A minibinder against a helical surface of terminase

The binder covers a largely nonpolar surface of terminase, where phenylalanine, leucine and valine side chains project from helices and neighbouring loops. At one edge, a lysine-bearing loop offers positive charge and backbone groups for hydrogen bonding.

The target sequence: MSQPSSPDYTPREYFRSYHARDKRWACIVAHRRAGKTVATVFDLLTCALGTKKANARYAYIAPYYSQAKAVAWDYLKRFSAPVAAKVIESELSVELFNGSRVRLFGADNPDALRGIYLDGVVLDEYGDQRPTVWGEIIRPLLTDRKGWATFIGTP

The starting binder, of 69 residues: NRLKAADLLVVLFFQFFFGDSDDSDDKKRFIKVFRDFIENGEDEKEFTLNGKRVRLEDTDDQLKIKVIN

Predicted complex (target, then binder):
Amino acid sequence: MSQPSSPDYTPREYFRSYHARDKRWACIVAHRRAGKTVATVFDLLTCALGTKKANARYAYIAPYYSQAKAVAWDYLKRFSAPVAAKVIESELSVELFNGSRVRLFGADNPDALRGIYLDGVVLDEYGDQRPTVWGEIIRPLLTDRKGWATFIGTP
Amino acid sequence: NRLKAADLLVVLFFQFFFGDSDDSDDKKRFIKVFRDFIENGEDEKEFTLNGKRVRLEDTDDQLKIKVIN
């Protein structure tokens, strides 16, 4: 589990991403200026593009699929445009030149997550997600790849 | 290809922090700095670009660009 990302939070850690083994200070500054959702998309894209793992898979998970689509999909498409090989609208998924994929999900449809693997995941507004979705569905998807998770929430 | 990934990470970095200014000498300089960093086998490097402290990392699993303040 390499990295990192992390944010809505502290100078060093607005975020609960100390599950990642890296510091997020640079990302935190950028995220504040660009807003939480944009900063999260940037973190996912830079992780996906910079990974040395083959066929890496990353997810952003909001409490609801409609919310993920409404708040994050346009940003993912916009920021990935210079590095995207494919955009799959029906799956809210972008495949990058290196084979990595970043895909948006809602915790309200956890069956969509079954059977995939993840190298990294961001759980946005985690306090509004059922903990069993994380513990029973998402966490096991990270096991084989030793993937990382970043939890984003408000007090 | 690690050099291509490094180039594209710089592209993403500039797009996120500086918008679509793609004719910047700073962008070309950063691309060369990152390529040299990789080719020299360095694990980490910090420098200043446009008033921002930037950190490059090359770990077993990941190439990274971070902004540090």

The binder's first helix lies along this surface, from target Phe97, past Leu49, to Phe42. Its second and third strands and their connecting loop meet the target around Gly50 and Lys52. All structures and outcomes here come from comparing computed models, and none is measured. Each round makes one or more swaps in the parent, the best design so far.

1. For the F16Y variant, the interface is predicted to bind better. Binder Phe16, on the first helix, rests against target Val38, Ala39, Phe42 and Phe79. Tyrosine keeps the aromatic ring and trades Ala39 for His31, to which its backbone also hydrogen-bonds, while binder Phe17 reaches target Cys27. The gain may reflect better seating, since no bond to the new hydroxyl appears. This variant becomes the parent.

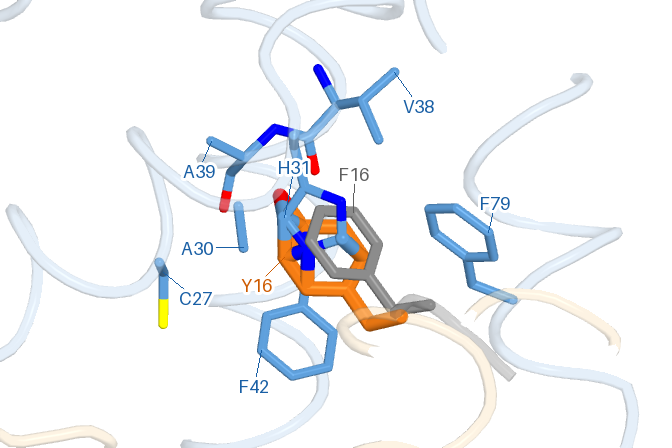
F16Y, with the old side chain gray, the new one orange, and target residues including His31, Val38, Phe42 and Phe79 blue. Each close-up shows one of several predicted models, with close polar atoms joined by dashes; the text follows the consensus of the predictions, so the two can differ.

2. The binder with Y16H/D58S/D61E is expected to bind far less avidly than the parent. No reliable pose emerges, so its contacts are unknown. The swaps put a smaller, more polar ring at binder position 16 and remove the charge that pairs binder Asp58 with target Lys52. Either could be costly, and the parent stays.

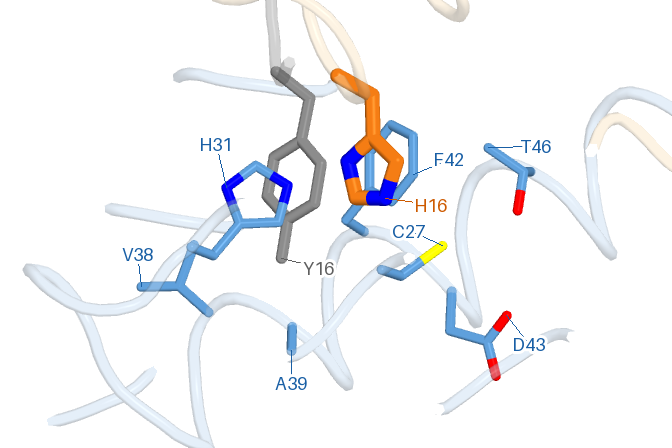
Y16H laid onto the parent's pose, near target His31, Val38 and Phe42.

3. With N1Y/K4W/V67M introduced, predicted affinity falls. Binder Trp4 lies against target Phe97 as the lysine did, while Tyr1 and Met67 find no lasting partner. The pose shifts, and binder Tyr16 loses its bond to target His31, as Phe17 loses target Cys27. No single swap can be blamed, and none is kept.

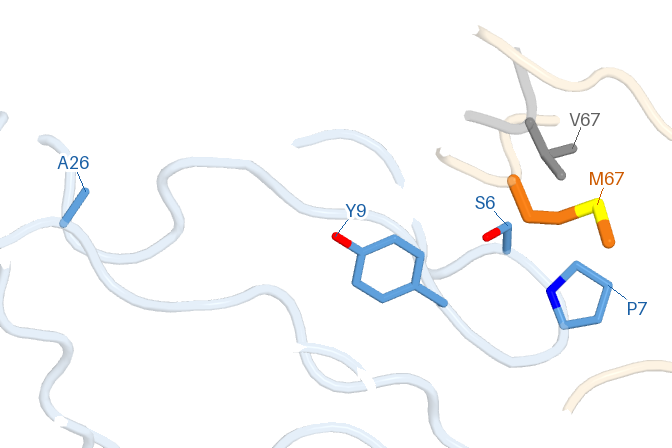
V67M with target Ser6, Pro7, Tyr9 and Ala26.

4. The expectation is that Y16V/D58E greatly weakens binding. The variant cannot be placed with confidence. Glutamate preserves the charge at binder position 58, so suspicion falls on valine, which is probably too short to replace a ring against target Val38 and Phe42. Neither swap is tested alone, and both are dropped.

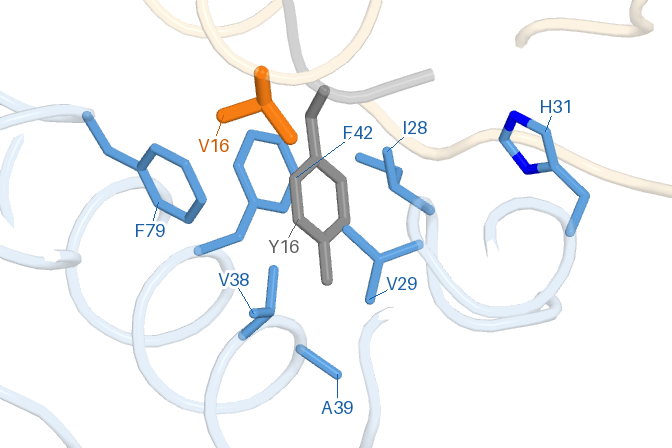
Y16V with target His31, Val38, Phe42 and Phe79.

5. For the A5V/Q62R variant, the modelled interface binds better. On the first helix, binder Ala5 only grazes target Leu49, whereas valine settles against it. On the third strand, Arg62 gives up the glutamine's hydrogen bonding to the backbone of target Thr46 and Cys47. The pose shifts, and the contacts with target His31 and Cys27 disappear. Added nonpolar packing may outweigh these losses, although the swaps cannot be separated. Both are carried forward.

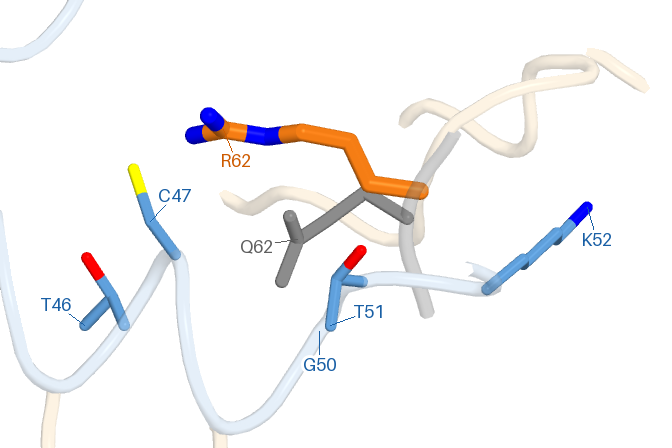
Q62R with target Thr46, Cys47, Gly50 and Lys52.

6. The binder with V5L is predicted to bind less avidly than the parent. Leucine meets target Asn98 instead of Leu49. Binder Lys4 loses target Phe97, and binder Leu12 moves from target Leu49 to Phe42 and Leu45. The longer side chain seems to fit poorly where valine sits, disturbing its neighbours along the helix. Val5 stays.

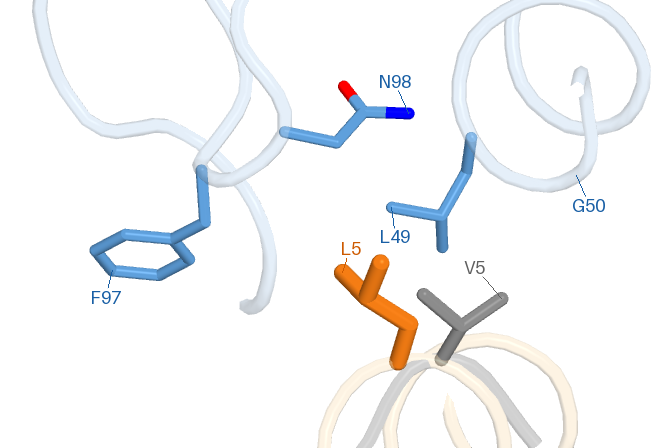
V5L with target Leu49, Gly50, Phe97 and Asn98.

7. With K4T/L9V introduced, computed affinity falls sharply, and no dependable pose remains. In the parent, binder Lys4 leans on target Phe97, and binder Leu9 on target Thr46 and Leu49. Both replacements are shorter and branch next to the backbone, which could cost reach as well as helix stability. The parent is retained.

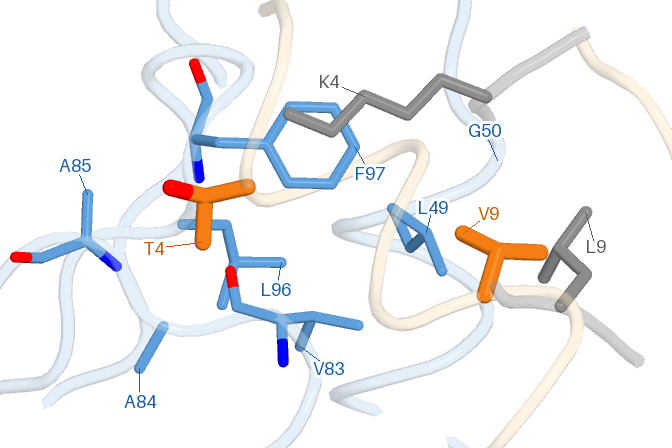
K4T/L9V laid onto the parent's pose, near target Leu49, Val83 and Phe97.

8. The prediction is that K4R/L8G/E39K strengthens binding. Binder Arg4 keeps the contact with target Phe97, and Lys39, on the second helix, has no steady partner. Gly8 surrenders the leucine's packing against target Val83 and Phe97. Binder Leu12 moves from target Leu49 to Leu45, and binder Gln15 stops packing against target Phe79. These contacts do not explain the gain, especially as glycine usually destabilizes a helix. All three swaps enter the parent.

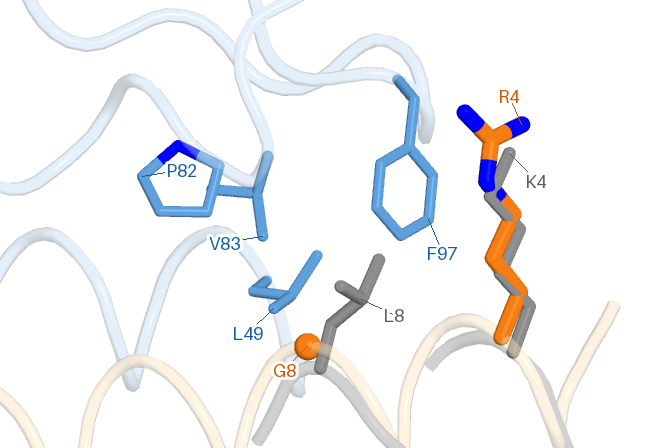
K4R/L8G with target Leu49, Pro82, Val83 and Phe97.

9. For the Y16H variant, the interface is predicted to bind worse. Binder Tyr16 covers target Val38, Ala39 and Phe42, but histidine holds only Phe42. New contacts from binder Gln15 and Arg62 do not compensate. Made alone, this swap suggests that the patch prefers a larger, less polar ring, and Tyr16 stays.

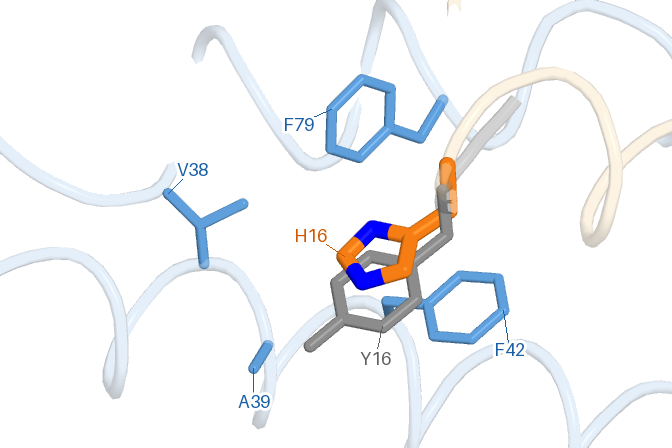
Y16H with target Val38, Ala39, Phe42 and Phe79.

10. The binder with D61E is expected to bind about as avidly as the parent. Either residue in this binder loop forms a backbone-to-backbone hydrogen bond with target Lys52, which probably explains why a slightly longer acidic side chain matters little. The swap is not adopted.

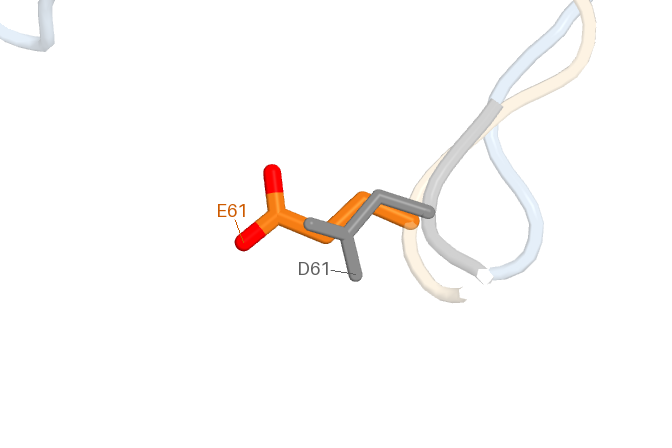
D61E, with no target residue near enough to be drawn.

11. With F13I/D20P/D58Y introduced, predicted affinity drops steeply. Binder Ile13 gains packing against target Phe42, while Pro20 loses a faint contact with target Arg78. Binder Tyr58 lies against target Thr51 and Lys52 and bonds to the lysine's backbone, but cannot form the aspartate's salt bridge. The pose shifts, parting binder Arg4 and Val5 from target Phe97 and Leu49. These losses plausibly outweigh the new contacts, and the parent stands.

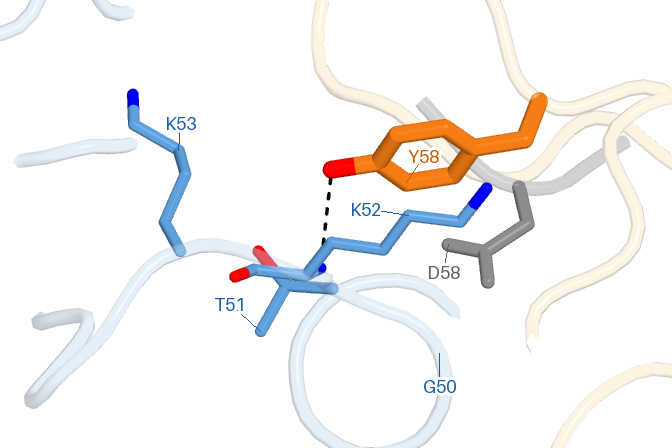
D58Y, with the old binder laid onto the new pose, near target Thr51, Lys52 and Lys53.

12. The expectation is that F13L/D26E/K66R leaves binding essentially unchanged. Binder Leu13 takes up contact with target Phe42 as binder Phe17 lets go, perhaps an even exchange. Binder Glu26 makes no lasting contact, Arg66 merely brushes target His19 and Asp22, and binder Arg62 meets target Thr51. None of the swaps is kept.

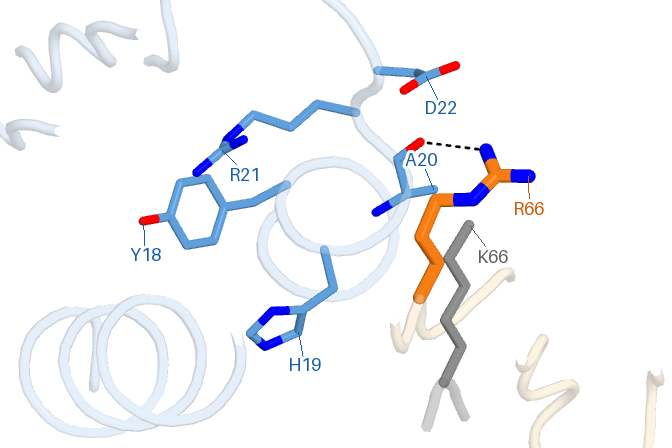
K66R with target His19, Arg21 and Asp22.

13. For the R4W/R55N/D61W variant, the modelled interface binds far worse, with no trustworthy pose. Bulky tryptophans replace the binder's arginine beside target Phe97 and the loop aspartate whose backbone bonds to target Lys52. Binder position 55 has no steady contact to lose. Trp4 also features in the setback of round 3, but is never isolated. The parent is unchanged.

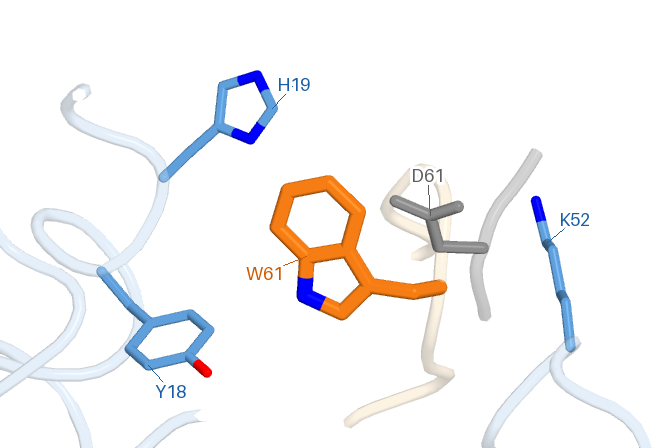
D61W with target Tyr18, His19 and Lys52.

14. The binder with E44I/R55E/L63G is predicted to bind far less avidly than the parent, and its placement is uncertain. Of the three strand residues replaced, only Leu63 steadily engages the target, bonding backbone to backbone with target Gly50. Glycine could still make that bond, but may loosen the strand that presents it. The other swaps could also disturb the fold, and all are discarded.

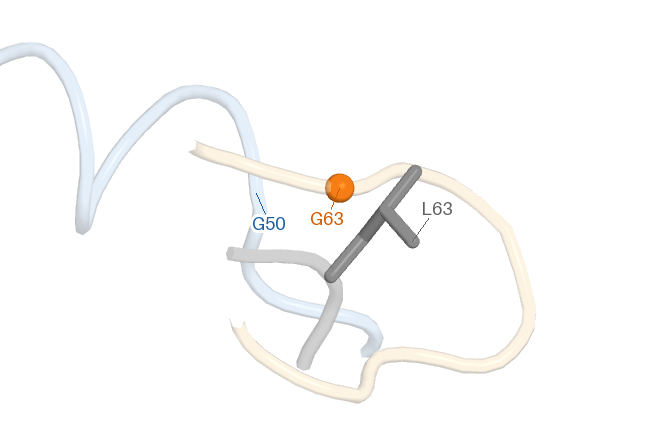
L63G laid onto the parent's pose, beside target Gly50.

15. With Q15I/D58N/D60R introduced, computed affinity falls a long way. Without a credible pose, only the parent offers clues. Isoleucine cannot reproduce the hydrogen bond from binder Gln15 to the backbone of target Phe79. The other swaps remove two negative charges and add a positive one near target Lys52, possibly turning attraction into repulsion. The parent stays.

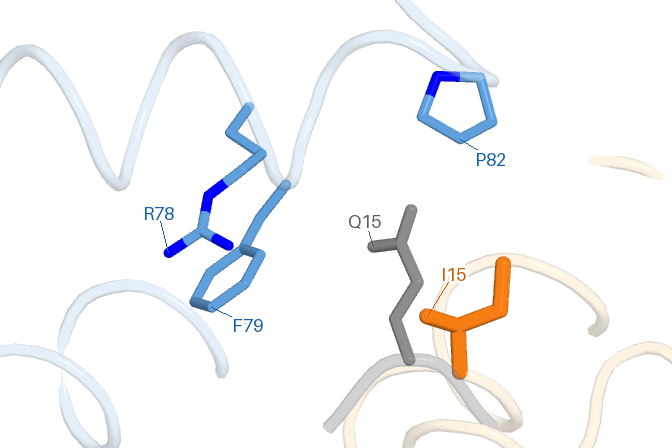
Q15I laid onto the parent's pose, near target Arg78, Phe79 and Pro82.

16. The prediction is that T48I/K52F leaves binding about the same. Binder position 48, on the first strand, has no steady contact before or after. On the second strand, phenylalanine replaces the binder's own Lys52 and reaches target Arg16. This contact outside the main site brings no evident benefit, and neither swap is retained.

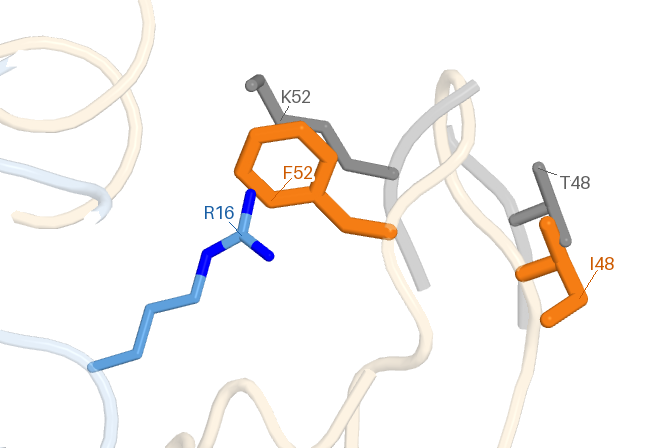
T48I/K52F on the binder, with target Arg16.

The best design is the parent established in round 8, which carries K4R/A5V/L8G/F16Y/E39K/Q62R. It is predicted to bind far better than the starting binder, and its interface is modelled with confidence.

Its sequence: NRLRVADGLVVLFFQYFFGDSDDSDDKKRFIKVFRDFIKNGEDEKEFTLNGKRVRLEDTDDRLKIKVIN

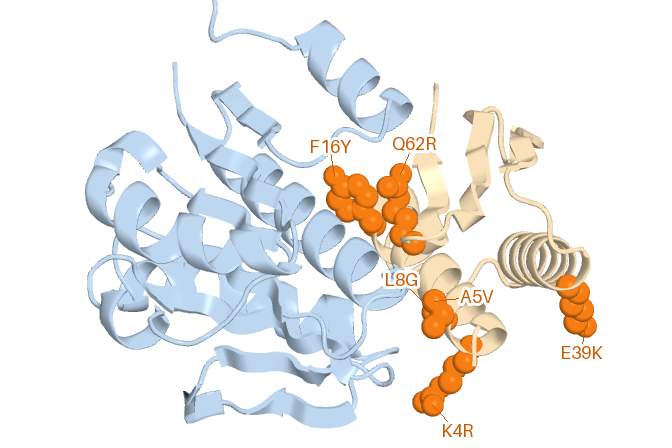
The final complex, with the target pale blue, the binder pale orange, and side chains that differ from the start as orange spheres.

The predictions favor a binder helix whose side chains are sized to the target's nonpolar surface. The clearest preferences come from single swaps: tyrosine over phenylalanine or histidine at position 16, against target Val38, Ala39 and Phe42, and valine over leucine at position 5, against target Leu49. Binder Arg4, Leu9, Val11, Leu12 and Phe17 complete the packing, and Gln15 supplies a polar group for the backbone of target Phe79. Position 8 can do without a large side chain, at least alongside the swaps that accompany Gly8.

At the target's lysine-bearing loop, the favored design pairs an acidic Asp58 with target Lys52 and makes backbone hydrogen bonds through binder Thr59, Asp61 and Leu63, with glutamate serving equally at 61. On the weaker evidence of combined swaps, the predictions disfavor losing the negative charge at 58, tryptophan at 4 or 61, glycine at 63, and the branched replacements Thr4, Val9, Ile15 and Val16. Extra contacts at the margins of the site bring no predicted gain.